Tuning a minibinder against hydrogenase maturation peptidase HycI

The target is hydrogenase maturation peptidase HycI from a Candidatus Bathyarchaeota archaeon.

Target sequence: MLMRCLSDWLRNYRRLVILGIGNPMRGDDRVGVEIVTLLRGRVPDKVKIIDCQTVPENFIGEIRRFSPSHVLMIDAAHFGGYPGEARLIKPEMISGISISTHNVPLSVLAEVIEKTVGAEVMLLAIQPRRIGFEEEMSVEARRSARKIAGVLLEVLSDEDI

Starting binder: MITINEFKETLKEIFKKHGVDKGDSPIVFKVLAKDDKTGELKEYEVYFDEKSDDFEYEEIPED

Predicted structure:
Amino acid sequence: MLMRCLSDWLRNYRRLVILGIGNPMRGDDRVGVEIVTLLRGRVPDKVKIIDCQTVPENFIGEIRRFSPSHVLMIDAAHFGGYPGEARLIKPEMISGISISTHNVPLSVLAEVIEKTVGAEVMLLAIQPRRIGFEEEMSVEARRSARKIAGVLLEVLSDEDI
Amino acid sequence: MITINEFKETLKEIFKKHGVDKGDSPIVFKVLAKDDKTGELKEYEVYFDEKSDDFEYEEIPED
Repeated sequence: MLMRCLSDWLRNYRRLVILGIGNPMRGDDRVGVEIVTLLRGRVPDKVKIIDCQTVPENFIGEIRRFSPSHVLMIDAAHFGGYPGEARLIKPEMISGISISTHNVPLSVLAEVIEKTVGAEVMLLAIQPRRIGFEEEMSVEARRSARKIAGVLLEVLSDEDI
Repeated sequence: MITINEFKETLKEIFKKHGVDKGDSPIVFKVLAKDDKTGELKEYEVYFDEKSDDFEYEEIPED
């Protein structure tokens, strides 16, 4: 399901920015950062990876400079799934599910990007088991991060001819 | 490409729409936008200024 949703959304993308969002000090809230770390150096030139940590709003200019058609945000979110579950979520649905580990709500960030960069935006949300200060990532989130990185590499490495 | 004033106004509108609390932590957007006078693309920091109760911006020097 996730692979099909990603493949459908990215079928005709021109340039993609992937934003890894999360707090490395708060358990599974680091999952977005972990995923982009696994992707670094392994994606096509038309894909840009940004490790935002907790300040994705600091990167709007960097995103714009790349001139993306699509922006994928990756972050932990409580959407009522099981720990480690991943879901691709439309920006208009984000407001009900955000995790408050950064000052700018993701729904606001998505709209800023849509209106000022002109890219299509989606959230790849991962359901956390735990987000306590200085907690390690759960087994579920770590396993999910590896699976998601693999799915993304497969989708992005598809021949675009 | 939008100008820096268009970015500022768009940001203001979005924050109002979502009822965003500016909070105690500073929020700084780092953006690429056109200078309103010259049309030149420049980098800016956009932040909320409590004294003016509005978003302000400053050009980031190139190095």

All structures and binding outcomes described here are computed, not measured.

1. Changing the binder's Val28 to Lys and Val31 to Leu is predicted to destabilize the complex severely. In the starting design, loop residue Val28 grazes target Glu57 and Asn58, while Val31, on the first strand, rests against target Ile60. The candidate has no reliable pose, so contacts cannot show which substitution is responsible. The starting design remains the incumbent, the best so far.

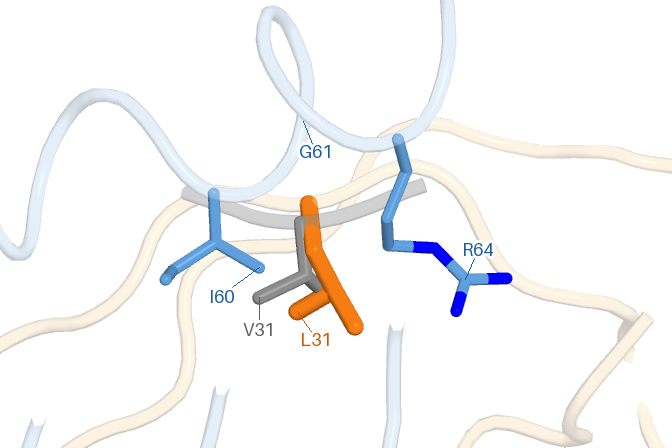
Val31 to Leu near target Ile60, Gly61 and Arg64, with the old side chain gray, the new one orange and target residues blue. These views use one predicted model apiece and draw its polar contacts as dashes; the text goes by what most predictions agree on, which may be fewer bonds.

2. Met1 to Tyr with Phe29 to Arg is predicted to be strongly deleterious. The incumbent's Met1 lies against target Arg64, and its first-strand Phe29 against target Glu57, Val104 and Val112. No dependable pose emerges. Putting a charge beside two valines is a plausible cost, though the tyrosine may contribute.

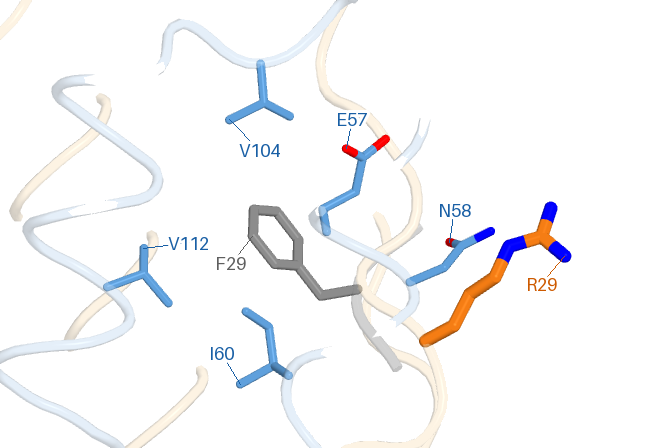
Phe29 to Arg, overlaid on the earlier pose, with target Glu57, Asn58, Ile60, Val104 and Val112.

3. The candidate with Lys17 to Glu and Val31 to Ile is predicted to destabilize the complex. On the binder's helix, Lys17 forms a salt bridge with target Glu111 but sits near target Lys115. Glutamate reverses this, pairing with Lys115 and facing the like charge of Glu111, so one repulsion replaces another. Ile31 keeps the contact with target Ile60, although its extra bulk may fit less well.

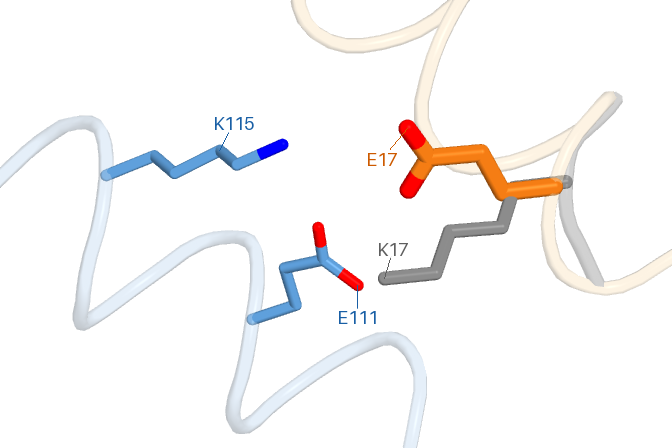
Lys17 to Glu beside target Glu111 and Lys115.

4. Ile2 to Leu together with Ile27 to Trp is predicted to stabilize the complex. Leu2 meets target Thr116 just as isoleucine does. Loop residue Ile27 touches target Glu57, Asn103 and Val104; tryptophan gives up Glu57, reaches Pro105 and hydrogen-bonds to the Asn103 backbone. Binder His18 also gains a hydrogen bond to target Ser107. The broad indole probably suits this target loop, though its effect is not isolated. Both substitutions enter the incumbent.

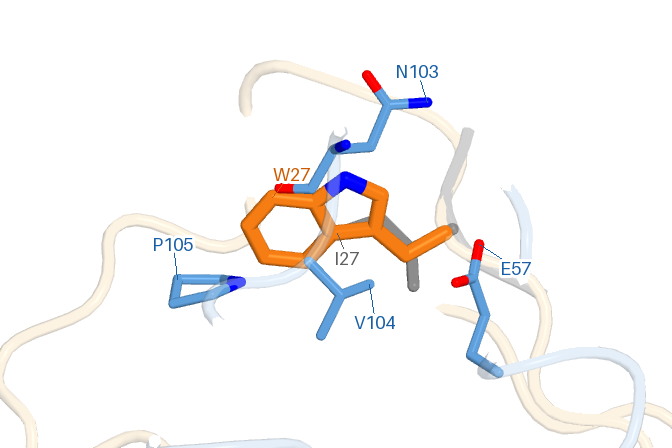
Ile27 to Trp with target Glu57, Asn103, Val104 and Pro105.

5. Combining Lys17 to Leu with Phe29 to Tyr is predicted to be highly deleterious. No trustworthy pose is found. Leucine cannot keep the salt bridge to target Glu111, and tyrosine adds a hydroxyl to a ring that sits against target Glu57 and Val104. Burying that polar group could be costly.

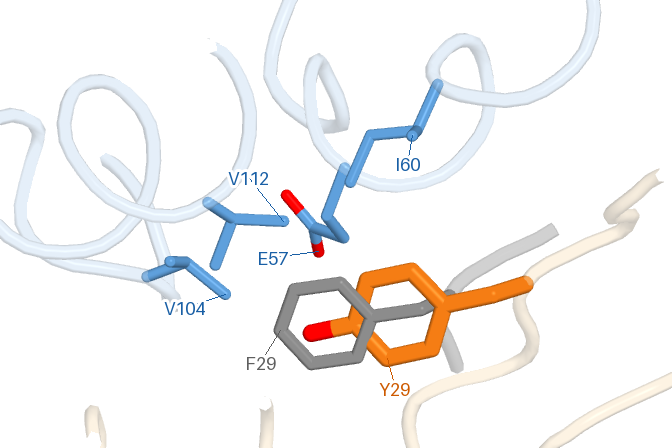
Phe29 to Tyr among target Glu57, Ile60, Val104 and Val112.

6. Val28 to Leu plus Glu43 to Gln is predicted to be deleterious. Leu28 gains a backbone hydrogen bond to target Asn58. On the second strand, Glu43's salt bridge to target Arg65 becomes an uncharged hydrogen bond. Binder Glu62 now pairs with that arginine, but apparently does not make up the difference.

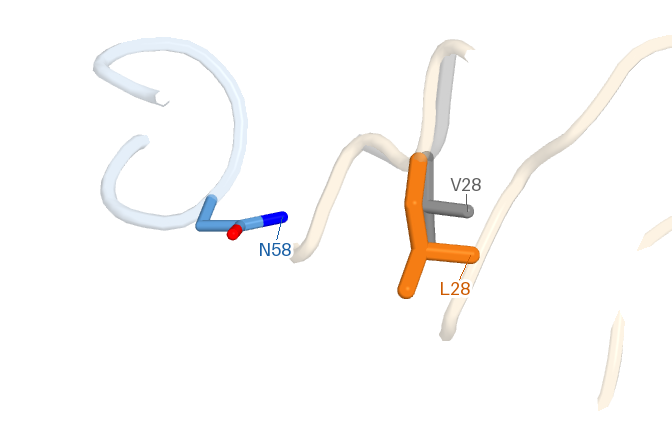
Val28 to Leu next to target Asn58.

7. With Trp27 to Thr and Val28 to Ile, the substitutions are predicted to destabilize the complex. Thr27 touches target Glu57 and Val104 but loses Asn103 and Pro105, and binder His18 loses its bond to target Ser107. Ile28 stays as peripheral as valine, so the missing indole is the likelier cause.

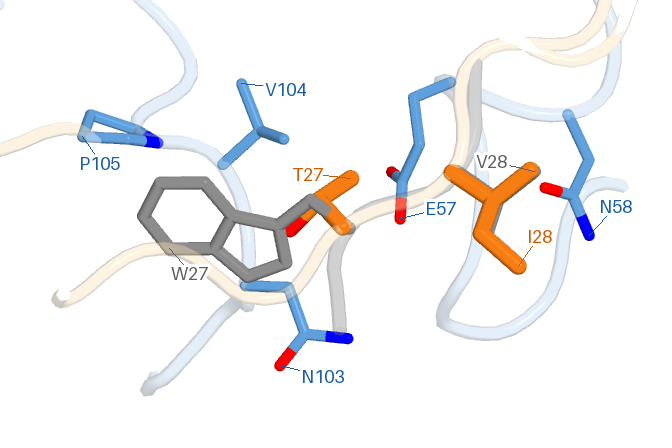
Trp27 to Thr and Val28 to Ile, with target Glu57, Asn58 and Asn103 through Pro105.

8. Phe15 to Trp alongside Leu32 to Gln is predicted to be deleterious. Either aromatic at helix position 15 contacts target Val108. At the first strand's position 32, glutamine leans on target Arg65, where leucine only brushes Gly61, Arg64 and Arg65. Binder Leu11 and Phe29 replace Phe7 against target Val112. These contacts do not readily explain the decline.

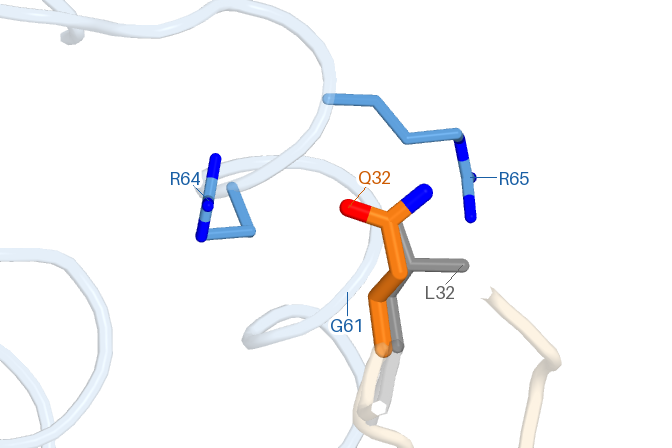
Leu32 to Gln near target Gly61, Arg64 and Arg65.

9. Exchanging Leu2 for Met and Lys17 for Asn is predicted to be neutral. Met2 preserves the contact with target Thr116. Asn17 hardly reaches target Glu111, shedding both the salt bridge and the repulsion from target Lys115. These may cancel, which suggests the bridge is dispensable. The incumbent stays.

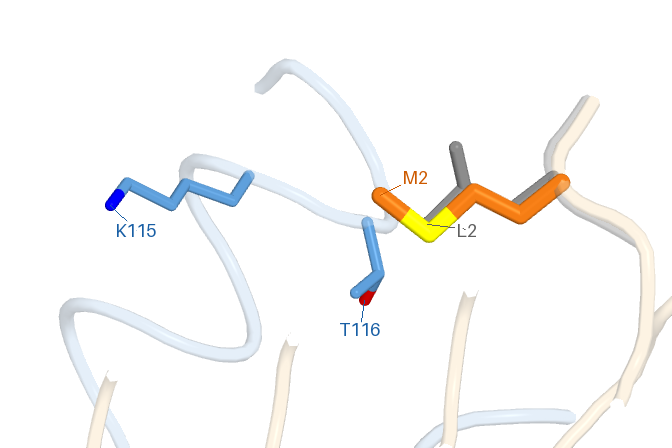
Leu2 to Met beside target Lys115 and Thr116.

10. Val28 to Ser and Val31 to Tyr are predicted to destabilize the complex sharply. Ser28 hydrogen-bonds to target Asn58, while Tyr31 extends past target Ile60 to bond with the Thr116 backbone. Despite these and other gains, binder Phe7, Thr10 and Trp27 lose packing against target Val112, Lys115 and Asn103, respectively. The large ring may disturb how the neighboring helix sits.

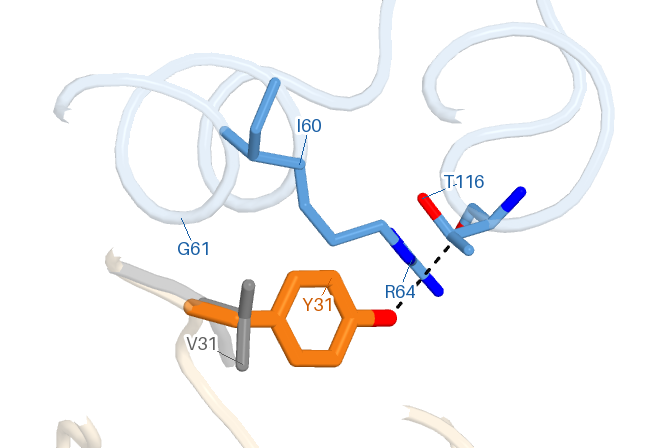
Val31 to Tyr with target Ile60, Gly61, Arg64 and Thr116.

11. Paired, Val31 to Thr and Glu43 to Asp are predicted to be neutral. Threonine, shaped much like valine, keeps target Ile60 and adds a hydrogen bond to target Arg64. Asp43 retains the salt bridge with target Arg65. Conserving shape and charge seems to be tolerated, but the incumbent is unchanged.

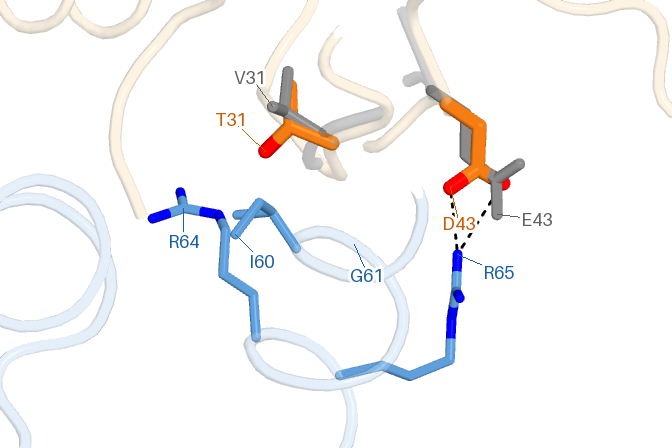
Val31 to Thr and Glu43 to Asp, with target Ile60, Gly61, Arg64 and Arg65.

12. Leu11 to Phe with Val31 to Ala is predicted to be severely deleterious. On the helix, Phe11 presses on target Val112, which leucine scarcely reaches, but binder Phe7 and Thr10 lose target Val112 and Lys115. Ala31 loses target Ile60 and merely skims Gly61. Crowding at one site and a gap at the other could both contribute.

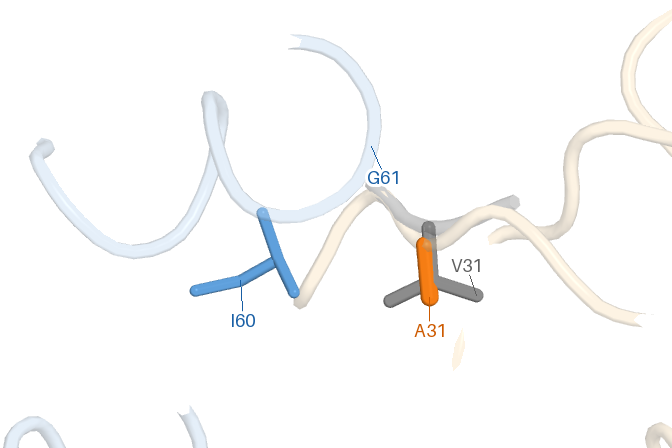
Val31 to Ala near target Ile60 and Gly61.

13. Introducing Ser25 to Lys and Glu43 to Asp is predicted to be beneficial. Loop residue Ser25 has no lasting target contact, whereas lysine lightly touches target Thr101 and His102. Asp43 maintains the bridge to target Arg65. Since aspartate also appears in neutral candidate 11, lysine may matter more, but its faint contacts explain little. Both substitutions are carried forward.

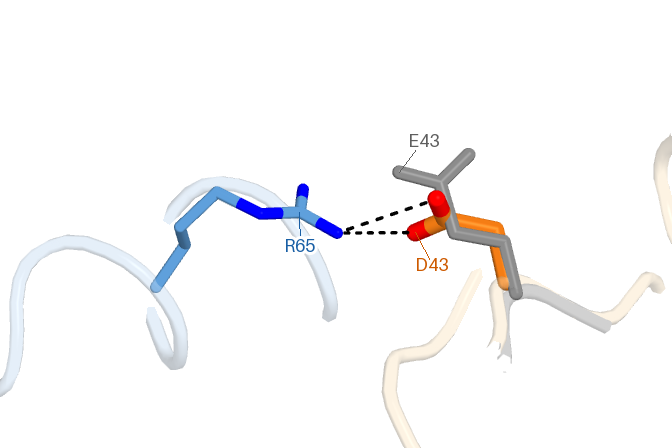
Glu43 to Asp facing target Arg65.

14. Trp27 to His combined with Phe29 to Asn is predicted to destabilize the complex greatly. The incumbent's two rings cover target Glu57, Val104 and Pro105; their smaller, polar replacements only graze target Asn58 and, for Asn29, Gly61. The binder shifts, pulling its His18 off target Ser107 and its Val20 off target Pro105. The rings probably act as hydrophobic anchors.

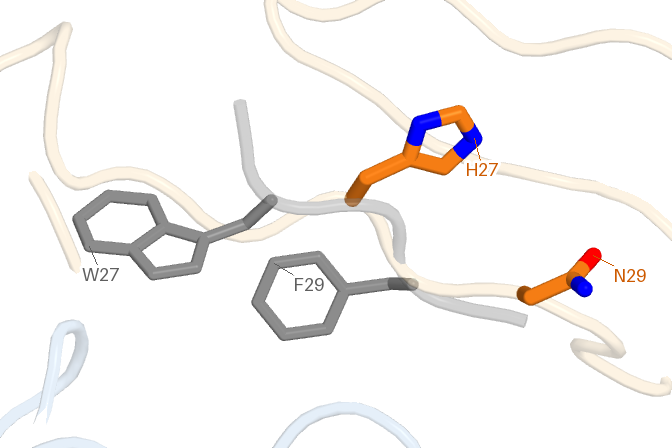
Trp27 to His and Phe29 to Asn, with the old binder overlaid on the new pose.

15. The pair Ile14 to Thr and Asp43 to Gln is predicted to be deleterious. From the helix, Ile14 spans target Val108, Glu111, Val112 and Lys115; the smaller, more polar threonine loses Lys115. Gln43 again reduces the salt bridge with target Arg65 to a hydrogen bond. Either loss could account for the result.

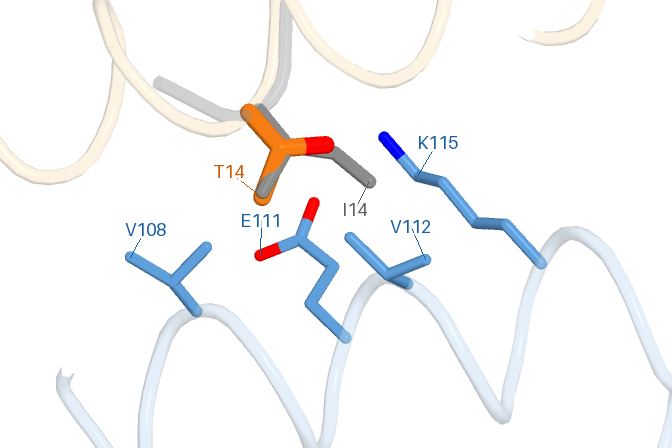
Ile14 to Thr against target Val108, Glu111, Val112 and Lys115.

16. Lys22 to Pro and Glu45 to Asn are predicted to stabilize the complex. Neither position, in a loop and the second strand respectively, contacts the target steadily before or after. Elsewhere, binder Phe7 and Phe29 gain target Ile60, and the backbone of binder Pro26 bonds to target Asn103, while Phe7 loses target Val112 and Trp27 loses target Pro105. The effect seems indirect, perhaps from proline stiffening the loop. Both substitutions are kept.

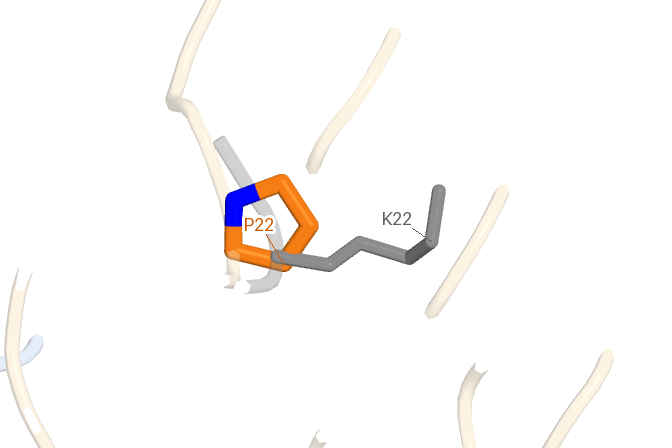
Lys22 to Pro, with no target residue near enough to draw.

Candidate 16 is the best design overall, with a confidently modelled interface and much better predicted binding than the start. It carries Leu2, Pro22, Lys25, Trp27, Asp43 and Asn45.

Final binder: MLTINEFKETLKEIFKKHGVDPGDKPWVFKVLAKDDKTGELKDYNVYFDEKSDDFEYEEIPED

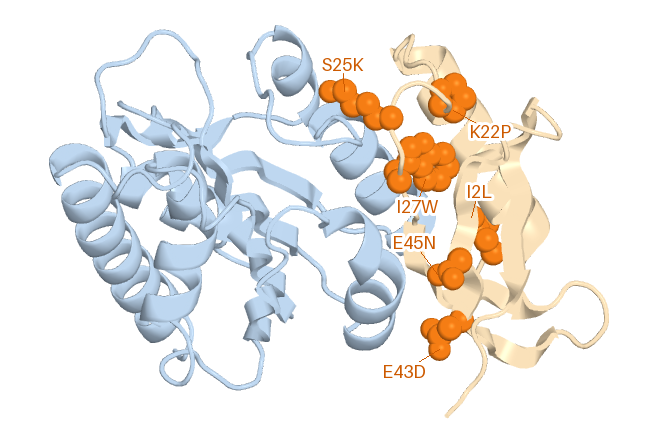
The final complex, with the target pale blue, the binder pale orange and substituted side chains as orange spheres.

The predictions favor a binder that covers the target's hydrophobic Ile60, Val104, Val108 and Val112. Binder Phe7, Ile14, Phe15, Trp27, Phe29 and Val31 supply that surface. Around it, the backbone of binder Lys30 hydrogen-bonds to the backbone of target Glu57, Ile60 and Gly61, and binder His18 bonds to target Ser107 and Glu111.

Because substitutions come in pairs, individual preferences remain inferences. They point to a large aromatic at binder position 27, phenylalanine at 29, a sizeable nonpolar residue at 14, a valine-sized residue at 31 and an acid at 43 facing target Arg65. Pro22 and Lys25 are worth retaining in the loop, and position 17 appears not to need its salt bridge. The predictions disfavor polar replacements at 27 or 29, enlarging or shrinking 31, and removing the charge at 43. Extra hydrogen bonds do not appear to repay lost packing.